# Mutating a nanobody against a bacterial DUF4365 protein

The starting design is a 117-residue nanobody, modelled against a largely helical patch of a bacterial DUF4365 domain-containing protein.

Target: MSRYVWSKLNSMQVGTFVEYYAKMEFAMYGFQVYTSEVDDRGLDFIARYEDSDFLSIQVKSIRSNSSYVYMTKNNFKISPTQYLVLSLLVEGKIPNLYLIPATAWLEHNSLFKSYDYEGEGYKSKPEWGLNISGKTVHLLELYSFEKLIQSLVDSYDSTNATKAAESSV

Starting nanobody: EVQLVESGGGLVQTGGSLRLSCTASGSISSFDIMGWYRQVPGTQYELVAGITRSGNIHYEDSVKGRFTISRDNAKNTLYLQMNSLKPEDTGMYYCAGLRLISLSHSWGQGTQVTVSS

Here is the predicted structure of the unmutated complex.
């Protein structure tokens, strides 16, 4: 029996699966995971490592290396606690996850875009964009989920070791 | 490790101005992003203004047009010019530097800004 036949799932089923998958991956790295029963317009879950700040997580999926993904600026604030989990789906394979801090959008480049749509007569909401293409997909590899979540854990563990040492004095 | 020290906070009346300074013990060019964050006790930190290594600048909507972030790489100093201050701007202001790939932050100890009505 084959697994991860993404082509048999619609976008809602994929979104549901990837959200659960992302939560499981955070839990595997020792994060507490919290889900709201109320639609928070773009917030998919909350994560916390021990007594750290609460992290706000949004999840997006793509089925192609040529995709545009966005979050409205109203729903995805630039904050040290806001993250995007991006899932790249390849038929027959487990989701390939990326963990991207919202602050990455402050450094505009070919991957990270900012559109305000002001002064041009357009009525689209301002957005933070992720422009995935053959020319930009290599930039995503800087944000591999394993690398970034391990960096968070290491940072929090270092902080907690410092607090423990200070308390033992 | 680069240490950051803020100064320039204080008590000011509504409509007044303050200029915050953040002096680093080393090169501020080691950060991908530097910024000013603020916190009202019992709340989460919010990014007030940020500036990237390449010079891109972002302001929180509530301060846009009133606050100006700038840096002087030769002095390893980050500035926040705060004009037309409102009581809602009251809070502890922190200077921070971020390295994006490691997600490591360097934070200052903060400087208090209090805006009276």
């Amino acid at each position: 029996m084959s697994r991860y036949v993404w082509s048999k799932l619609n976008s809602m089923q994929v979104g549901t699966f990837v959200e659960y998958y992302a939560k499981m991956e955070f839990a595997m790295y020792g994060f507490q995971v919290y889900t709201s029963e109320v639609d928070d317009r773009g917030l998919d879950f909350i994560a916390r490592y021990e007594d750290s700040d609460f992290l706000s997580i949004q999840v997006k999926s793509i089925r192609s290396n040529s995709s545009y993904v966005y979050m409205t600026k109203n729903n995805f604030k630039i904050s040290p606690t806001q993250y995007l989990v991006l899932s790249l789906l390849v038929e027959g394979k487990i989701p390939n996850l990326y963990l991207i801090p919202a602050t990455a959008w402050l450094e505009h480049n070919s991957l990270f875009k900012s559109y305000d749509y002001e002064g041009e007569g357009y009525k689209s909401k301002p957005e933070w964009g992720l422009n995935i293409s053959g020319k930009t997909v290599h930039l995503l590899e800087l944000y591999s989920f394993e690398k970034l979540i391990q960096s968070l854990v290491d940072s929090y563990d270092s902080t907690n070791a410092t607090k423990a040492a200070e308390s033992s004095v | 490790e680069v240490q950051l020290v803020e100064s320039g906070g204080g008590l000011v009346q509504t409509g007044g101005s303050l200029r915050l300074s953040c002096t680093a013990s080393g090169s501020i060019s080691s950060f991908d992003i530097m910024g000013w964050y603020r916190q009202v006790p019992g709340t989460q930190y919010e990014l007030v203004a940020g500036i990237t290594r390449s010079g891109n600048i972002h302001y929180e909507d509530s301060v846009k047009g009133r606050f100006t972030i700038s840096r002087d790489n030769a002095k390893n100093t980050l500035y926040l010019q705060m004009n037309s201050l409102k009581p809602e701007d009251t809070g502890m202001y922190y200077c921070a530097g971020l390295r994006l790939i490691s997600l490591s932050h360097s934070w200052g100890q903060g400087t208090q800004v209090t805006v009276s009505s």

All structures and outcomes here are computed, not measured, with each design judged at its predicted interface. Numbering runs sequentially along each chain and follows no antibody scheme.

The binder's CDR3 lies along a mostly nonpolar surface. Its L98 and L100 meet target T103, with L100 also reaching A104; its I101 rests on target L142 and Y143; and its L103 sits against target P101, L148 and L152. In CDR1, I33 touches target T103 and L106. In CDR2, T52 and S54 hydrogen-bond to target E107, while H58 lies against target I78, L106 and W128. Framework residues Y37 and L47 cover target P80 and I78, respectively.

Each mutant is built from, and compared with, the best design so far, called the working design. All mutations are in the binder.

1. L98→F with L103→V outperforms the starting design in silico. Position 98 gives up its contact with target T103. The shorter valine keeps target L148 and L152, leaves P101, and picks up Y83 and S151, while binder H105 settles against target P80. The gain may reflect this repacking, but neither mutation can be credited alone. This mutant becomes the working design.

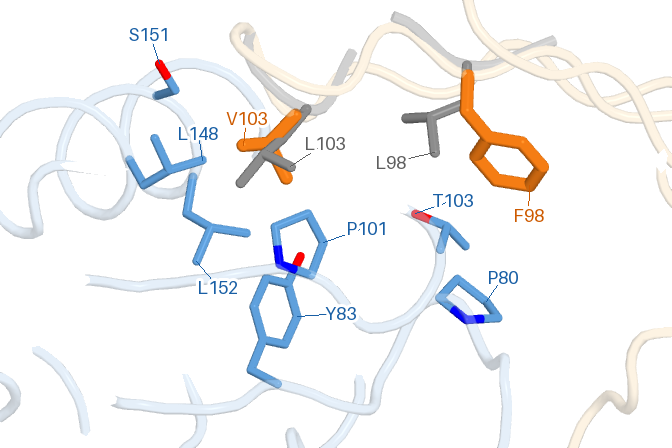
L103→V and L98→F near target P80, Y83, T103 and L148, with old side chains gray, new ones orange and target residues blue. Only one of the repeated predictions is pictured each time, with dashes for its possible hydrogen bonds; the text goes by what most predictions agree on, which may be fewer bonds.

2. D32→T, I33→T and S104→H give a large predicted loss. Of the original residues, only I33 has steady partners, target T103 and L106. The mutant cannot be placed reliably on the target, and the old contacts do not reveal which change is responsible.

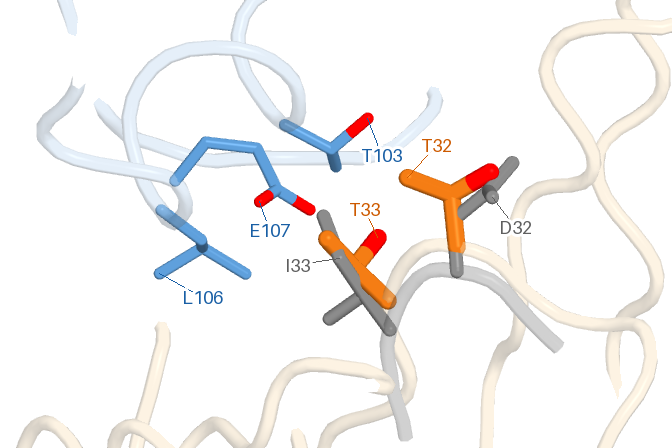
I33→T and D32→T beside target T103, L106 and E107.

3. With R53→S, V103→L and S104→H, the design ranks higher. Leucine reaches target P101 again while retaining Y83, L148, S151 and L152, although binder H105 leaves target P80. Positions 53 and 104 have no stable partner before or after. Fuller packing at 103 is a plausible cause, but indirect effects of the other mutations remain possible. All three are carried forward.

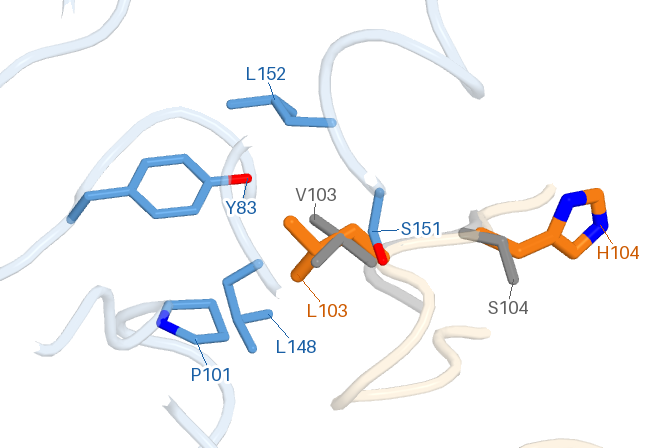
V103→L and S104→H with target Y83, P101, L148, S151 and L152.

4. T52→D with S54→G is predicted to be strongly deleterious. In the working design, T52 lies against target L106 and E107, and S54 grazes E107. Aspartate would put a negative charge beside that glutamate, and glycine removes a hydroxyl. Either could explain why no dependable binding mode emerges.

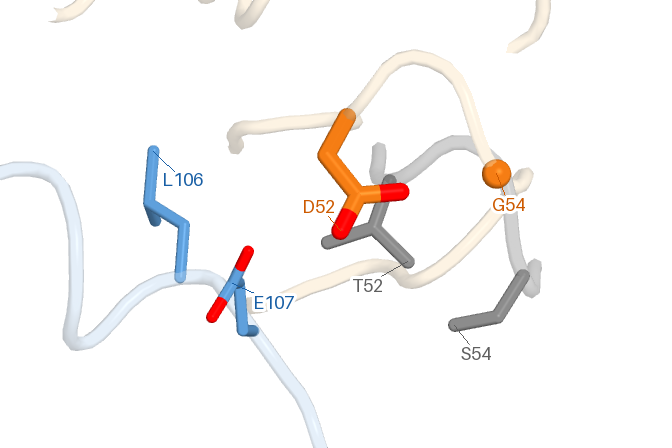
T52→D and S54→G next to target L106 and E107.

5. H58→M, I101→K and L103→H rank far lower. Binder H58 normally contacts target L106 and W128, and L103 fills the site around target L148. Binder I101 rests on target L142, Y143 and K147, with a backbone hydrogen bond to S151. The mutant's placement is uncertain; burying lysine is probably costly, but several contact sites change together.

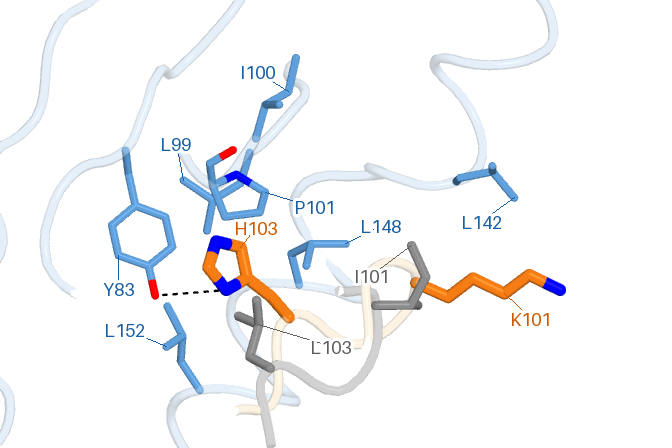
L103→H and I101→K among target Y83, P101, L142, L148 and L152.

6. I101→K with L103→K underperforms by a wide margin in silico. No convincing complex forms, even with binder H58 intact. Both aliphatic side chains become charged, and target L142, L148 and L152 presumably offer little compensation for stripping water from lysine.

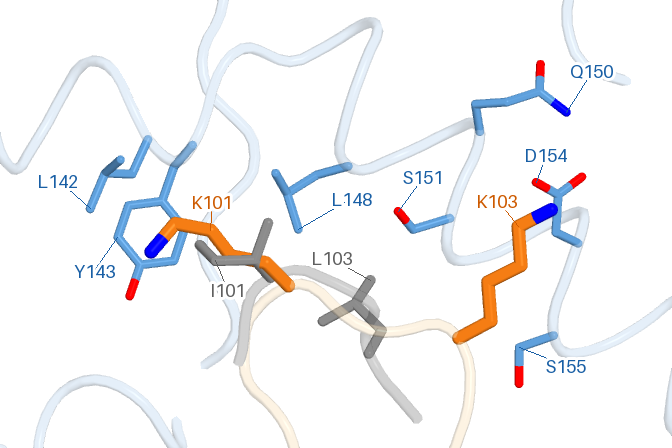
L103→K and I101→K, overlaid on the working design's pose, near target L142, Y143, L148 and S151.

7. G50→Y, T52→A and S54→R bring a steep predicted loss. Binder G50 only brushes target L106, yet there may be no room there for an aromatic ring. The other mutations remove the small hydroxyl side chains facing target E107. Arginine could in principle pair with that glutamate, but no reliable arrangement is found.

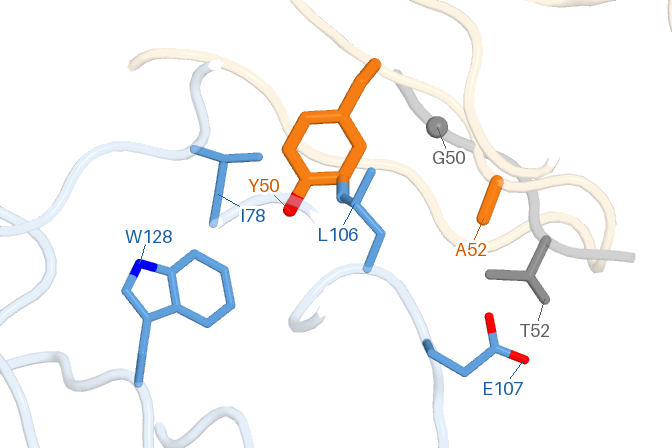
G50→Y and T52→A with target I78, L106, E107 and W128.

8. I33→E with T52→K ranks far below the working design. Both original residues touch target L106, so placing charges around this leucine may be unfavorable. With the mutant's position unresolved, there is no evidence of a salt bridge from the lysine to target E107.

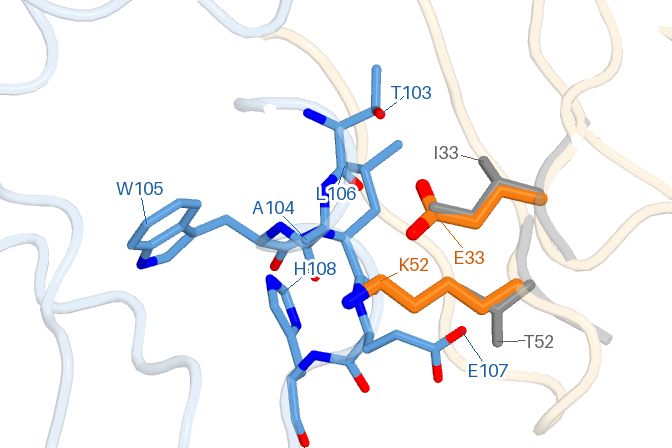
T52→K and I33→E, superimposed on the working design's pose, beside target T103, L106 and E107.

9. For F98→I and L103→R, the prediction is strongly deleterious. In the working design, F98 leans on target P80, a favorable pairing of aromatic and proline rings. Isoleucine removes the aromatic ring, while arginine brings a bulky charge toward target L148 and L152. Either might account for the lack of a settled pose.

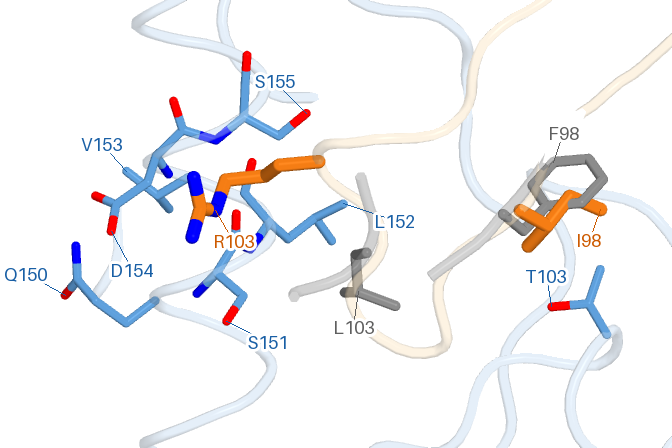
L103→R and F98→I, laid onto the working design's pose, with target T103, S151, L152 and S155.

10. I33→F with I101→M underperforms severely in silico. Both replacements are hydrophobic, yet the binder no longer has a well-defined position. Shape may matter: phenylalanine could crowd target T103 and L106, and flexible methionine may fit target L142 and Y143 less snugly than branched isoleucine.

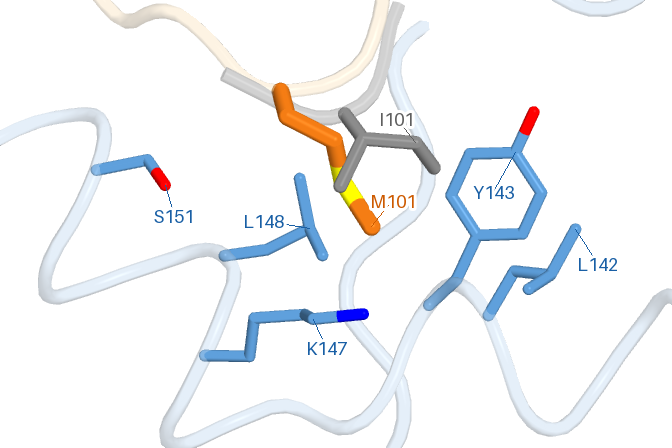
I101→M, overlaid on the working design's pose, among target L142, Y143, K147, L148 and S151.

11. S54→G, F98→Y and I101→V produce a large predicted loss. The changes are chemically modest: a hydroxyl disappears near target E107, another appears on the ring touching target P80, and the side chain against target L142 and Y143 loses a carbon. No trustworthy pose shows which matters most.

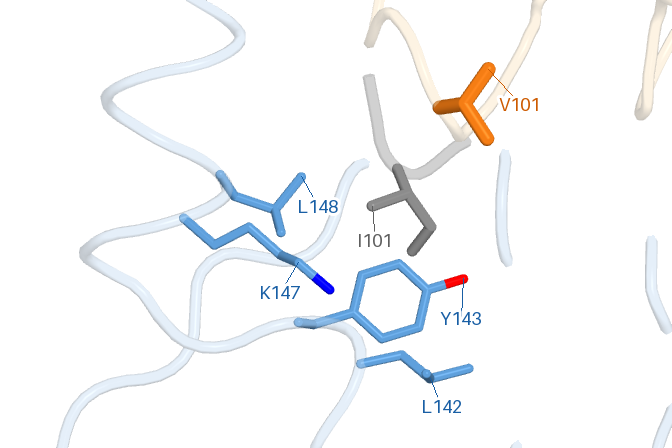
I101→V, placed in the working design's pose, beside target L142, Y143, K147 and L148.

12. F98→Y and I101→V, this time with S54 retained, also rank far lower. The placement is again uncertain, so the glycine is not needed for the loss. Thinner packing against target L142 and Y143, a poorly accommodated tyrosine near target P80, or both could be responsible.

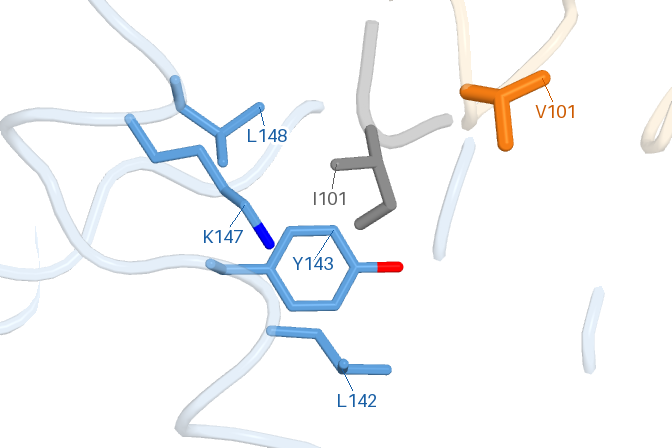
Target L142, Y143, K147 and L148 around I101→V, with the mutant aligned to the working design's pose.

13. N56→I, F98→Y and L103→N are predicted to be highly deleterious. Binder N56 hydrogen-bonds to the backbone of target E107, which an isoleucine side chain cannot do. Asparagine may cover target L148 and L152 poorly, and the tyrosine remains suspect. Without a credible pose, these explanations stay tentative.

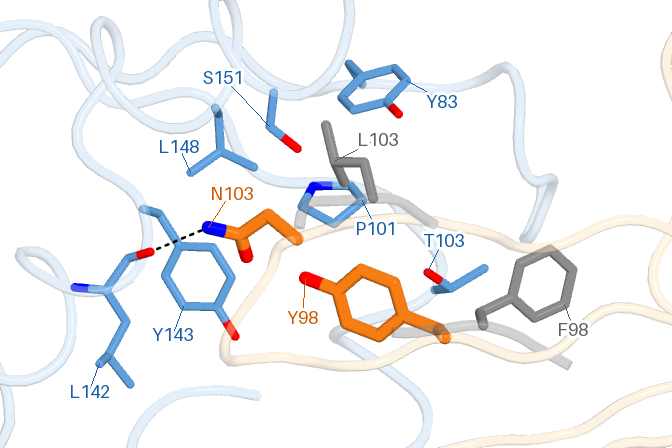
L103→N and F98→Y near target Y83, P101, T103, L148 and S151.

14. I33→T with L103→Q yields a predicted gain. Glutamine loses target P101 but still lies against Y83, L148, S151 and L152, adding a hydrogen bond to Y83 and a backbone hydrogen bond to S155. Uncharged and longer than asparagine, it may reach a polar partner while preserving packing. Threonine keeps target L106 and lets go of T103; its presence here suggests that it does not explain mutant 2 alone. Elsewhere, binder T52 and S54 regain hydrogen bonds to target E107, and N56 shifts from that residue's backbone to its side chain. Binder L47 and L100 lose contact with target L106 and E107, respectively. The two mutations cannot be credited separately, and both enter the working design.

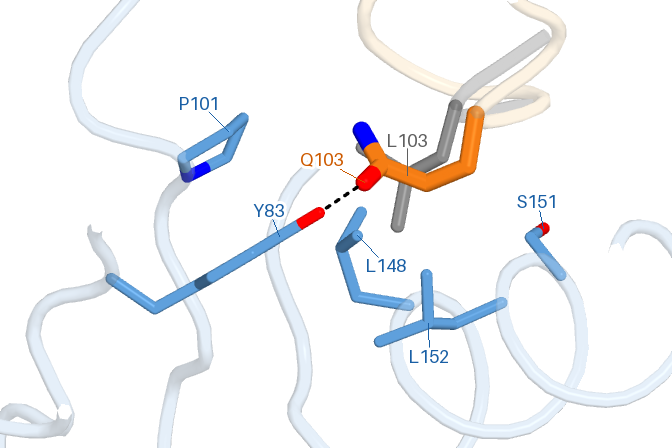
L103→Q with target Y83, P101, L148, S151 and L152.

15. N56→E with H58→K underperforms heavily in silico. Glutamate replaces a hydrogen-bond donor to target E107 with a like charge, and lysine removes the ring lying against target L106 and W128. Both plausibly contribute to the absence of a clear binding mode.

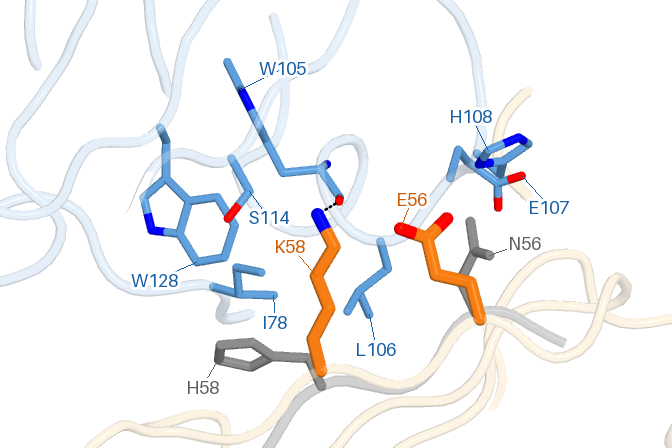
H58→K and N56→E near target I78, L106, E107 and W128.

16. With S30→I, N56→E and Q103→L, the design ranks much lower. Position 30 has no steady partner in either form. Binder E56 touches target E107 without the former hydrogen bond, and L103 occupies a different site, against target F31, Y49, S52, L55, L152 and Y156. Binder L100 trades target T103 and A104 for Y143, and I101 loses target L142. Leucine serves well at 103 in earlier designs, so repulsion at 56 is a reasonable suspect for this displacement, though it is never tested alone.

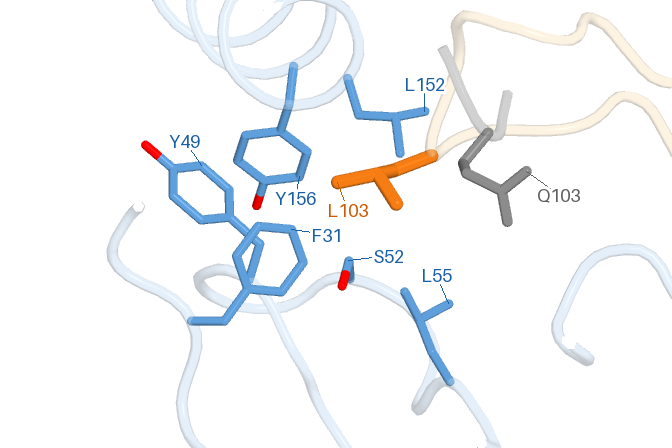
Q103→L, with the earlier binder laid onto the new pose, among target F31, Y49, S52, L55, L152 and Y156.

The best design overall is mutant 14, which carries I33→T, R53→S, L98→F, L103→Q and S104→H. It ranks far above the start, and its interface is predicted with moderate confidence.

Final nanobody: EVQLVESGGGLVQTGGSLRLSCTASGSISSFDTMGWYRQVPGTQYELVAGITSSGNIHYEDSVKGRFTISRDNAKNTLYLQMNSLKPEDTGMYYCAGFRLISQHHSWGQGTQVTVSS

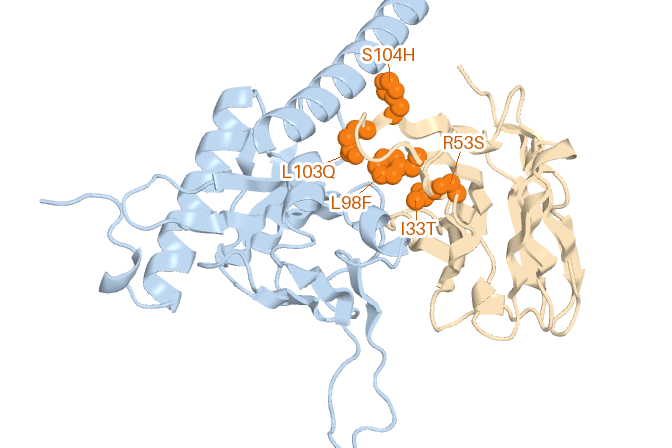
The whole final complex, with the target pale blue, the binder pale orange and side chains that differ from the start as orange spheres.

The predictions favor a binder that combines close nonpolar packing with well-placed, neutral hydrogen-bonding groups. In CDR3, that means F98 and L100 on target T103, isoleucine at 101 against target L142 and Y143, and an uncharged residue at 103 that covers target L148 and L152. Leucine and valine both fit there, while the glutamine of the best design also bonds to target Y83. Around target E107, the preference is for small neutral donors: binder T52, S54 and N56. Target L106 is covered by binder H58 and a compact threonine or isoleucine at 33, while framework Y37 and W107 cover target P80, and L47 meets target I78.

The predictions disfavor acidic residues facing target E107, positive charges at binder 101 or 103, and bulky or charged replacements around target L106. Even the conservative pair F98→Y and I101→V fares poorly. Because every mutant combines several changes, these preferences are firmer for the combinations than for any single residue.